# Side-chain requirements of a nanobody against a DUF7822 domain-containing protein

The target, a DUF7822 domain-containing protein from Bacteroidota: MANRAYLYSANKELTQFRDVSEWANEIPLFYKIILGSETQMSTSKIWNFELPIIITGDSKKGLKKFNDFLEYLETQADIDKEVISGFRQETQDFFEKYPERELDLFFMEAGEVYDLVGDLYPLEEQNEALYDEIISISKDIDEILEKKPENVFDFKDIYWLQEIKNNINTLSVYWTYVTYYSFNKS

The starting binder, a 120-residue nanobody (VHH): DVQLVESGGGLVQAGGSLRLSCAASGFTFSRFRMYWGRQAPGKGREWVSGISGVDGRTAYASSVKGRFTISRDNAKNTLYLQMNNLKPEDTALYYCARLSFLGGGVLVYWGQGTQVTVSS

Structure prediction before any mutation:
Amino acid sequence: MANRAYLYSANKELTQFRDVSEWANEIPLFYKIILGSETQMSTSKIWNFELPIIITGDSKKGLKKFNDFLEYLETQADIDKEVISGFRQETQDFFEKYPERELDLFFMEAGEVYDLVGDLYPLEEQNEALYDEIISISKDIDEILEKKPENVFDFKDIYWLQEIKNNINTLSVYWTYVTYYSFNKS
Amino acid sequence: DVQLVESGGGLVQAGGSLRLSCAASGFTFSRFRMYWGRQAPGKGREWVSGISGVDGRTAYASSVKGRFTISRDNAKNTLYLQMNNLKPEDTALYYCARLSFLGGGVLVYWGQGTQVTVSS
Repeated sequence: MANRAYLYSANKELTQFRDVSEWANEIPLFYKIILGSETQMSTSKIWNFELPIIITGDSKKGLKKFNDFLEYLETQADIDKEVISGFRQETQDFFEKYPERELDLFFMEAGEVYDLVGDLYPLEEQNEALYDEIISISKDIDEILEKKPENVFDFKDIYWLQEIKNNINTLSVYWTYVTYYSFNKS
Repeated sequence: DVQLVESGGGLVQAGGSLRLSCAASGFTFSRFRMYWGRQAPGKGREWVSGISGVDGRTAYASSVKGRFTISRDNAKNTLYLQMNNLKPEDTALYYCARLSFLGGGVLVYWGQGTQVTVSS
């Protein structure tokens, strides 16, 4: 049985939730990008846990940042544009087919992933570290989109860009209207 | 390659102070939340303190709150732990650490550690 990260969309009041993604045993890069706008920490809706182990971000701004970054990558000589365009199209297709799932916020439940090393590091401290990574990635993308370097992989020594250079599928997306832990089960 | 090298440990009397340092290399130090942990003889590893790279927010284990102060100097790629009012139960191997959520889950990088021994 996998330890999963879950992604929901939610209204600002955190009273309505819609399944939009899940990922086994890790937190994928595209979650970190789409959570990078107006990023905040909050408390879990799944775990009975008092301290913040949730990360939220503005859903529209996050999707726009992701789209704009992928569009920029399609201009790069060392990038397979069809693969990147596929990730963009898959994202667009999902929200066109399920427009009711684009609420105000993305809301990530990563407690199962944190629990993999929860004996060594408190869950809320892992959430703080992930928050820092998300903010750092967002700042990197903002600078990249402002300056539009000719070769992004030579622009600066940016650790998560090296992951993309080594494997373009680091940017793979997965969208689903049904997650293993669904708030709207009948 | 990520490297973390601790220094500043030693023997100190109860009530004394020590300042630990951690020299970091192989990554953009200012971008990451950094931690101090410790391992007392015959015990498992224990989280001690953390500090954000983004905004400098700090957190402490209850056993050290008010006595220890974590800090960082991003220009020198160095993490610090000021330890005041030391107690015999603070005796441990102290190490700095970095968490990462890239490369297939939670990755933990830590140094070899520096020994702190507090005599009564």

The site was mostly helical and rich in acidic residues. The binder's CDR1 and CDR2 faced a stretch of target carrying Glu125, Glu128, Asp132, Glu133 and Asp140. CDR3 reached more hydrophobic target residues, including Ile27, Tyr114, Val117 and Leu130, while the target loop at Tyr121 and Pro122 lay against framework Trp47.

Residues are numbered sequentially along each chain, not by an antibody scheme. All structures, and all gains, losses and neutral effects, were computed rather than measured. Each candidate was built on and compared with the template, meaning the best design up to that point.

## 1. T28V and R33N

Together, T28V and R33N were predicted to compromise affinity severely. Binder Arg33 had formed a salt bridge with target Glu125 and lain against Glu128 and Ala129, whereas the shorter, neutral asparagine reached only Ala129. Binder position 28 merely grazed target Asp157 with either side chain. The lost charge pair was the likelier cause, although neither mutation was tested alone.

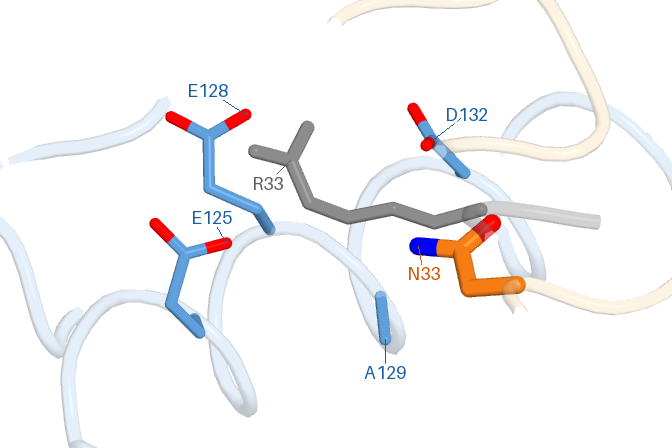
R33N near target Glu125, Glu128, Ala129 and Asp132, with the old side chain in gray, the new one in orange and target residues in blue. In every panel, a dashed line is a polar contact in that particular model; the description keeps to bonds found in a majority of the models.

## 2. L99F

L99F was predicted to disfavor complex formation. In CDR3, Leu99 sat against target Tyr121 and Gln126, and phenylalanine kept both while adding Ala129. The contacts alone did not explain the decline, though a flat, rigid ring may have fitted the space less comfortably.

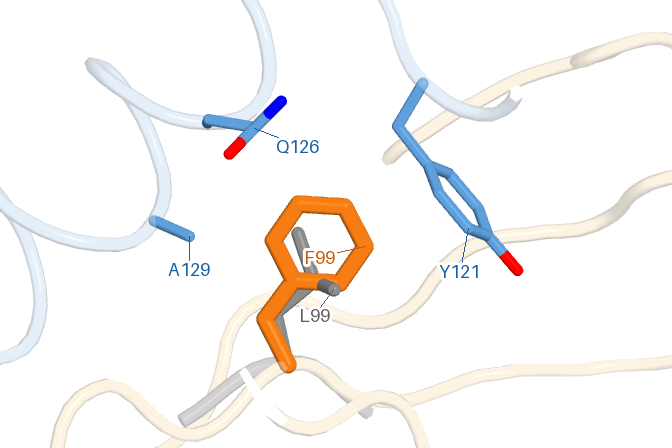
L99F beside target Tyr121, Gln126 and Ala129.

## 3. S52G and V54Q

With S52G and V54Q in CDR2, the computed affinity rose. Gly52 gave up the serine's hydrogen bond to target Asp132. Gln54 retained the valine's packing against target Asp132 and Ile135, added Tyr131, and hydrogen-bonded to Lys139 and, through its backbone, to Asp132.

A longer side chain with a polar tip plausibly suited this mixed surface, but the glycine could also have helped the loop settle. Both mutations entered the template.

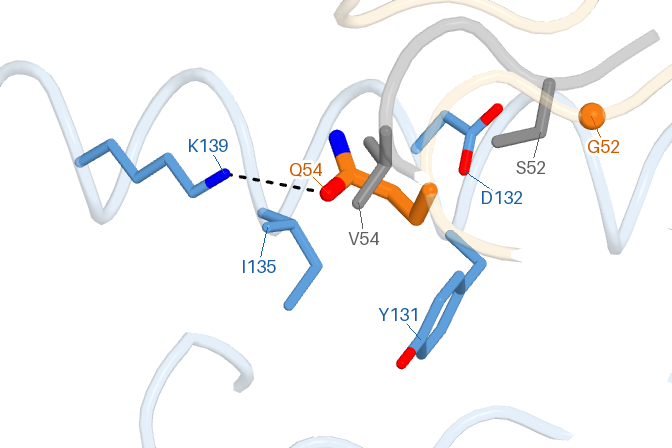
V54Q and S52G with target Tyr131, Asp132, Ile135 and Lys139.

## 4. R31K

The predicted verdict on R31K was an impaired binder. Lysine preserved this CDR1 position's salt bridge to target Asp140, but lost the arginine's hydrogen bonds to Ser136 and its contact with Lys139. Neighboring binder Phe32 also came away from target Glu133 and Ser136. Positive charge apparently could not replace the broad hydrogen-bonding capacity of a guanidinium group.

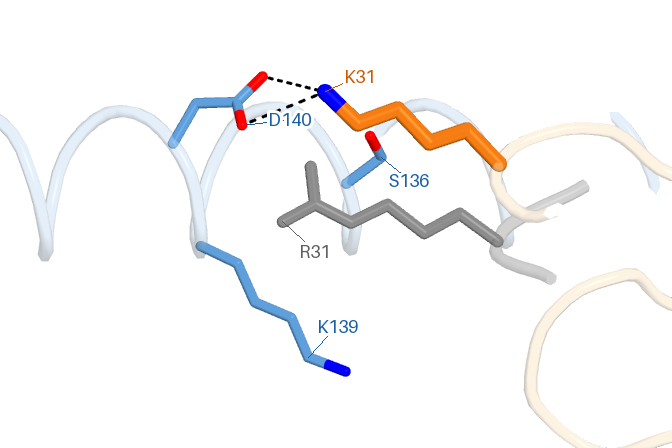
R31K near target Ser136, Lys139 and Asp140.

## 5. R33E

Taken on its own, R33E strongly disfavored binding in the prediction. The template's Arg33 paired with target Glu125 and Glu128, so a glutamate there would be expected to repel both. The variant could not be placed reliably on the target, which left its contacts unknown.

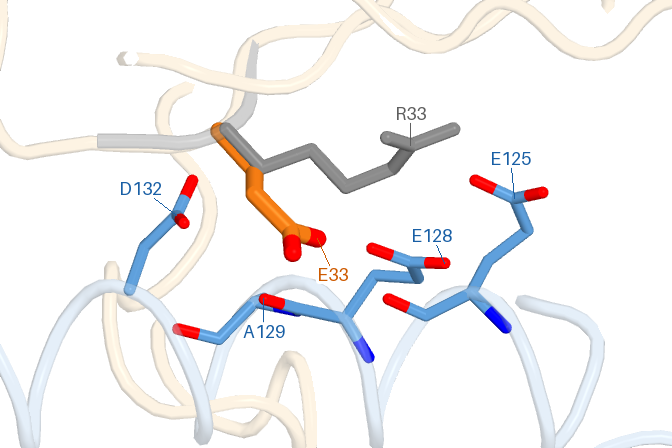
R33E laid onto the template's pose, with target Glu125, Glu128, Ala129 and Asp132.

## 6. L99V

The L99V mutation sharply reduced predicted affinity. In this template, Leu99 touched target Tyr121, Gln126 and Ala129, but valine reached only Tyr121. Binder Arg31 and Phe32 lost packing too, suggesting that a shorter side chain here affected how CDR1 was seated.

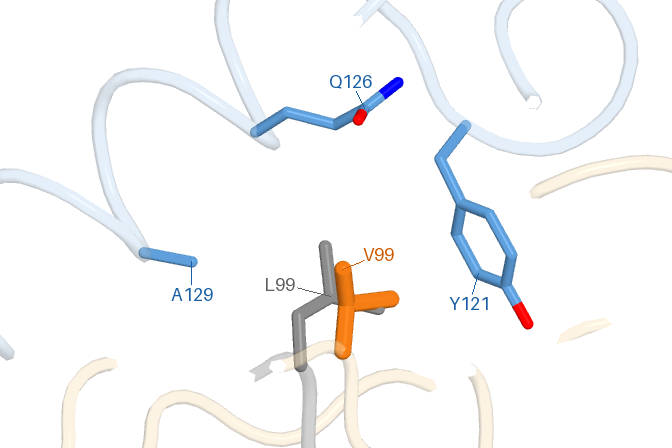
L99V with target Tyr121, Gln126 and Ala129.

## 7. R31H and V106I

R31H with V106I was computed to disfavor complex formation heavily. Binder His31 still hydrogen-bonded to target Ser136, but the Asp140 salt bridge and the Lys139 contact were gone. In CDR3, Ile106 kept target Val117 and added Val113. Replacing arginine with a shorter, largely neutral residue probably did much of the damage, though the two effects were not separated.

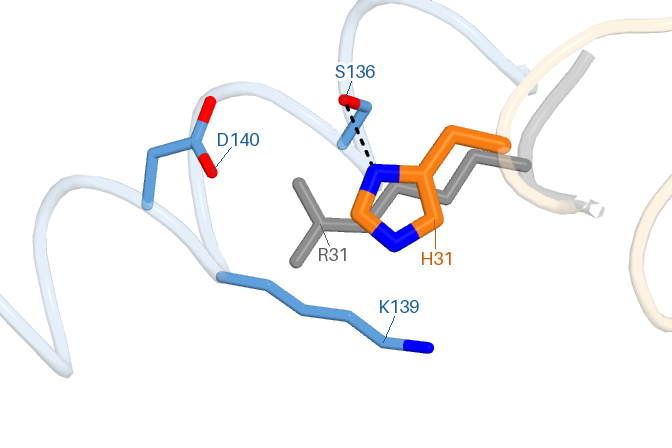
R31H beside target Ser136, Lys139 and Asp140.

## 8. G53N

With G53N, the modelled affinity fell. This CDR2 position kept its backbone hydrogen bond to target Asp132, and the new side chain found no partner. Meanwhile, binder Arg31 lost its hold on target Lys139 and the Ser136 backbone. Making room for a side chain may have disturbed the adjacent loop.

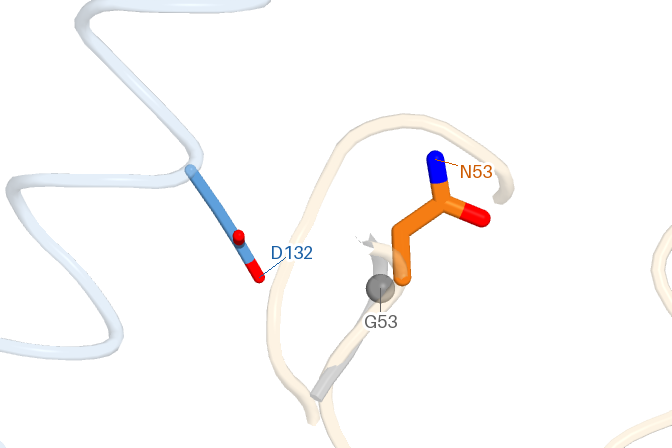
G53N next to target Asp132.

## 9. D55N and L99V

The candidate carrying D55N and L99V was predicted to be a much poorer binder. In CDR2, Asn55 removed a negative charge near target Glu128 and hydrogen-bonded to Asp132, while binder Val99 again failed to reach target Gln126 and Ala129. L99V alone had caused a large drop, so any benefit from D55N could have been masked.

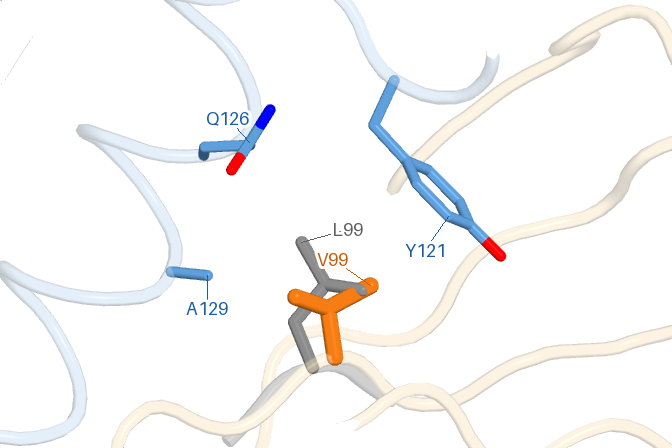
L99V in this candidate, with target Tyr121, Gln126 and Ala129.

## 10. F101T

By itself, F101T weakened predicted binding greatly. Phe101 of CDR3 had nestled among target Ile27, Tyr114, Gln126, Ala129, Leu130 and Glu133. Of that packing, threonine retained only Ile27, and it made a hydrogen bond to target Lys32. A small polar group apparently could not compensate for vacating this largely hydrophobic pocket.

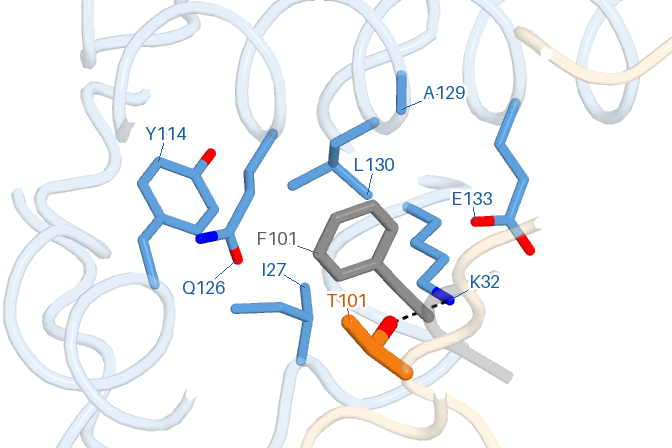
F101T among target Ile27, Lys32, Tyr114, Gln126, Ala129, Leu130 and Glu133.

## 11. L99I

The L99I mutation compromised computed affinity. Like valine, isoleucine at binder position 99 held target Tyr121 but lost Gln126 and Ala129. Since isoleucine matches leucine in size, shape seemed to matter: it branches one carbon closer to the backbone.

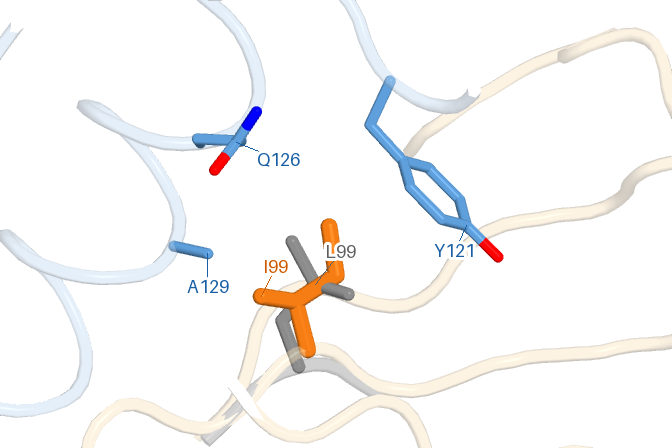
L99I near target Tyr121, Gln126 and Ala129.

## 12. L107K

L107K was predicted to favor complex formation, and it joined the template. Neither side chain at this CDR3 position made a persistent target contact, and binder Arg57 lost a salt bridge to target Glu125, so the contacts offered no explanation. Longer-range attraction between lysine and the acidic target was one possibility.

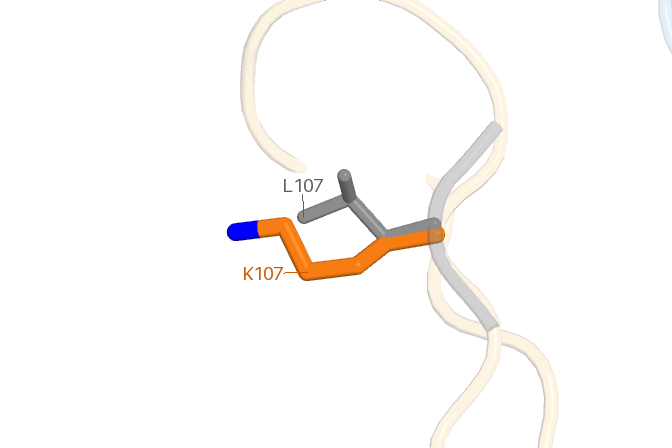
L107K, with no target residue close enough to be drawn.

## 13. G104P

With G104P, the predicted affinity rose. Proline gave up the glycine's backbone hydrogen bond to target Glu26 and only brushed Asn25 and Glu26. Elsewhere in CDR3, Leu102 gained contact with target Glu163, and Val106 with target Val113. Proline restricts the backbone and may have held the loop in a shape that packed better. The mutation was carried forward.

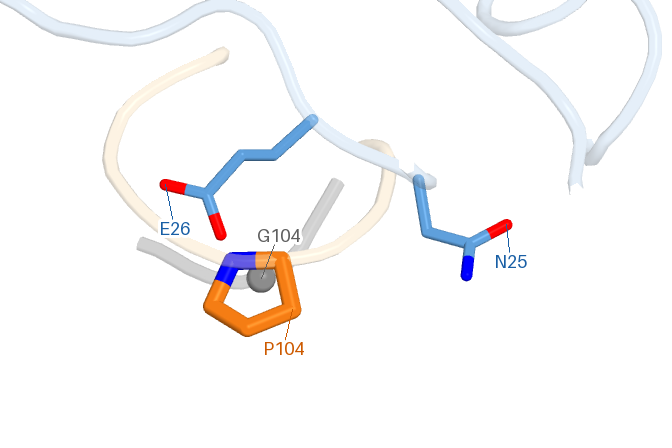
G104P beside target Asn25 and Glu26.

## 14. V106L

For V106L, the computed verdict was an impaired binder. The template's Val106 rested against target Val113 and Val117, whereas leucine, despite its greater length, touched only Val117. A compact side chain branching near the backbone seemed to match this hydrophobic patch better.

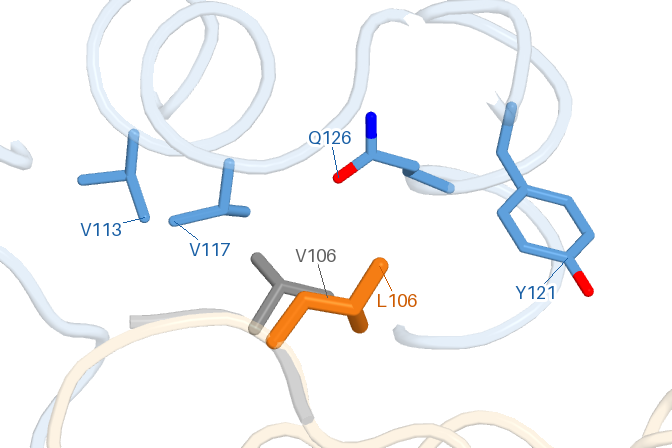
V106L with target Val113, Val117, Tyr121 and Gln126.

## 15. R31Q and F101Q

Taken together, R31Q and F101Q strongly disfavored modelled binding. Binder Gln31 hydrogen-bonded to target Ser136 and Asp140 but could not form the salt bridge. Binder Gln101 made hydrogen bonds with target Lys32 and Gln126, yet lost all of the ring's packing. Either change could have contributed, as single mutations at both positions had already fared worse.

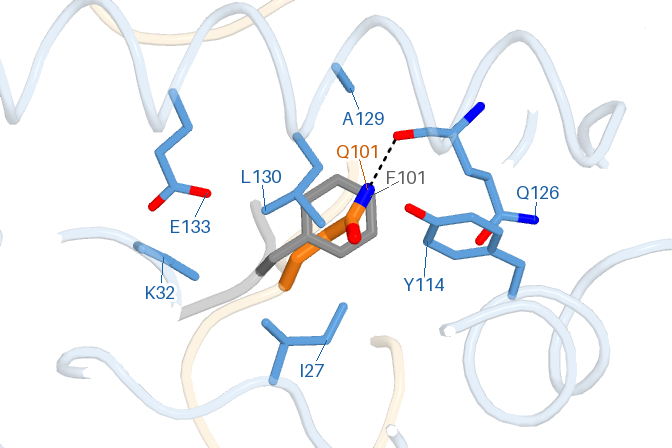
F101Q among target Ile27, Lys32, Tyr114, Gln126, Ala129, Leu130 and Glu133.

## 16. Y35W

The Y35W mutation lowered predicted affinity. Tyr35 of CDR1 had contacted target Tyr121, Glu125 and Ala129 and hydrogen-bonded to the Glu125 backbone. Tryptophan still bonded to Glu125 but lost Ala129, and binder Trp47 and Leu99 both parted from target Tyr121. The larger ring probably crowded this cluster.

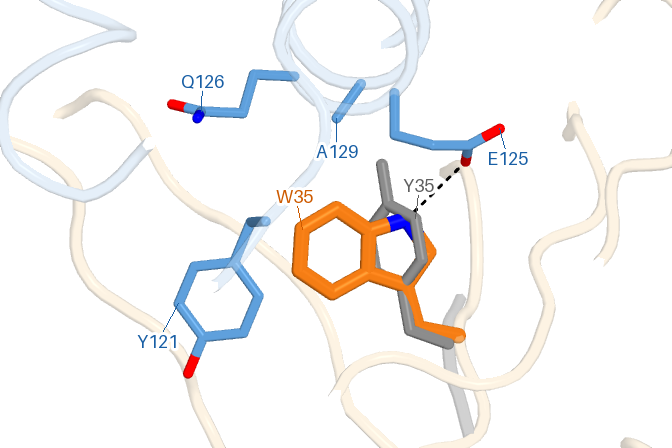
Y35W near target Tyr121, Glu125, Gln126 and Ala129.

## 17. A59N

A59N was predicted to leave complex formation essentially unaffected. Ala59 of CDR2 had scarcely reached target Glu125, and asparagine formed a hydrogen bond with it. That bond may only have repaid the cost of stripping water from both groups. The template kept alanine.

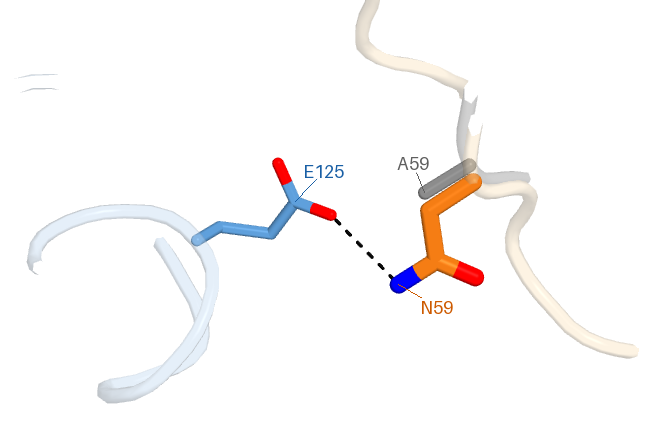
A59N next to target Glu125.

## 18. R57K and L99Y

With R57K and L99Y, the computed affinity fell steeply. In CDR2, Lys57 lost the arginine's salt bridge to target Glu128. Binder Tyr99 kept the leucine's partners, but binder Tyr35 came off target Ala129. Both the missing charge pair and an awkward ring, as suspected for L99F, could have played a part.

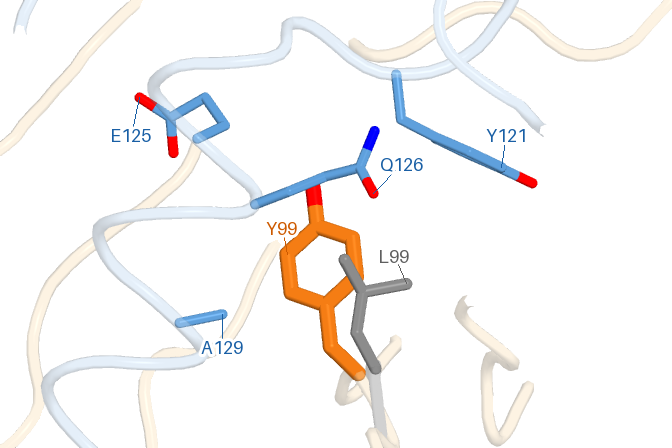
L99Y with target Tyr121, Glu125, Gln126 and Ala129.

## The resulting design and what the target wants

The best design of the series carried S52G, V54Q, G104P and L107K. It was predicted to bind far better than the starting nanobody, and its interface was modelled with confidence.

Its sequence: DVQLVESGGGLVQAGGSLRLSCAASGFTFSRFRMYWGRQAPGKGREWVSGIGGQDGRTAYASSVKGRFTISRDNAKNTLYLQMNNLKPEDTALYYCARLSFLGPGVKVYWGQGTQVTVSS

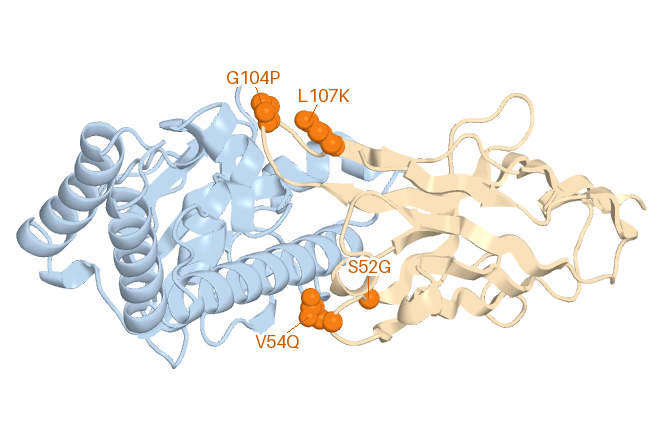
The whole final complex, with the target in pale blue, the binder in pale orange and side chains that differ from the start as orange spheres.

The predictions favored a closely fitted hydrophobic core on the binder: Phe101 in the pocket lined by target Ile27, Tyr114 and Leu130, Leu99 and Tyr35 against target Tyr121 and Ala129, and Val106 on target Val113 and Val117. Leucine at 99 outperformed every aromatic and beta-branched replacement tried.

Along the acidic helix, they favored binder Arg31 facing target Ser136 and Asp140, and binder Arg33 facing target Glu125 and Glu128. In CDR2 they preferred glycine at 53, while support for Arg57 and for Gly52 with Gln54 came only from paired mutations. In CDR3, Pro104 and Lys107 helped with little or no direct contact.

The predictions argued against removing or reversing the positive charges that faced the helix, replacing binder Phe101 with a polar residue, and adding bulk at binder positions 35, 53 or 99. An extra contact or hydrogen bond was not in itself a sign of better predicted binding.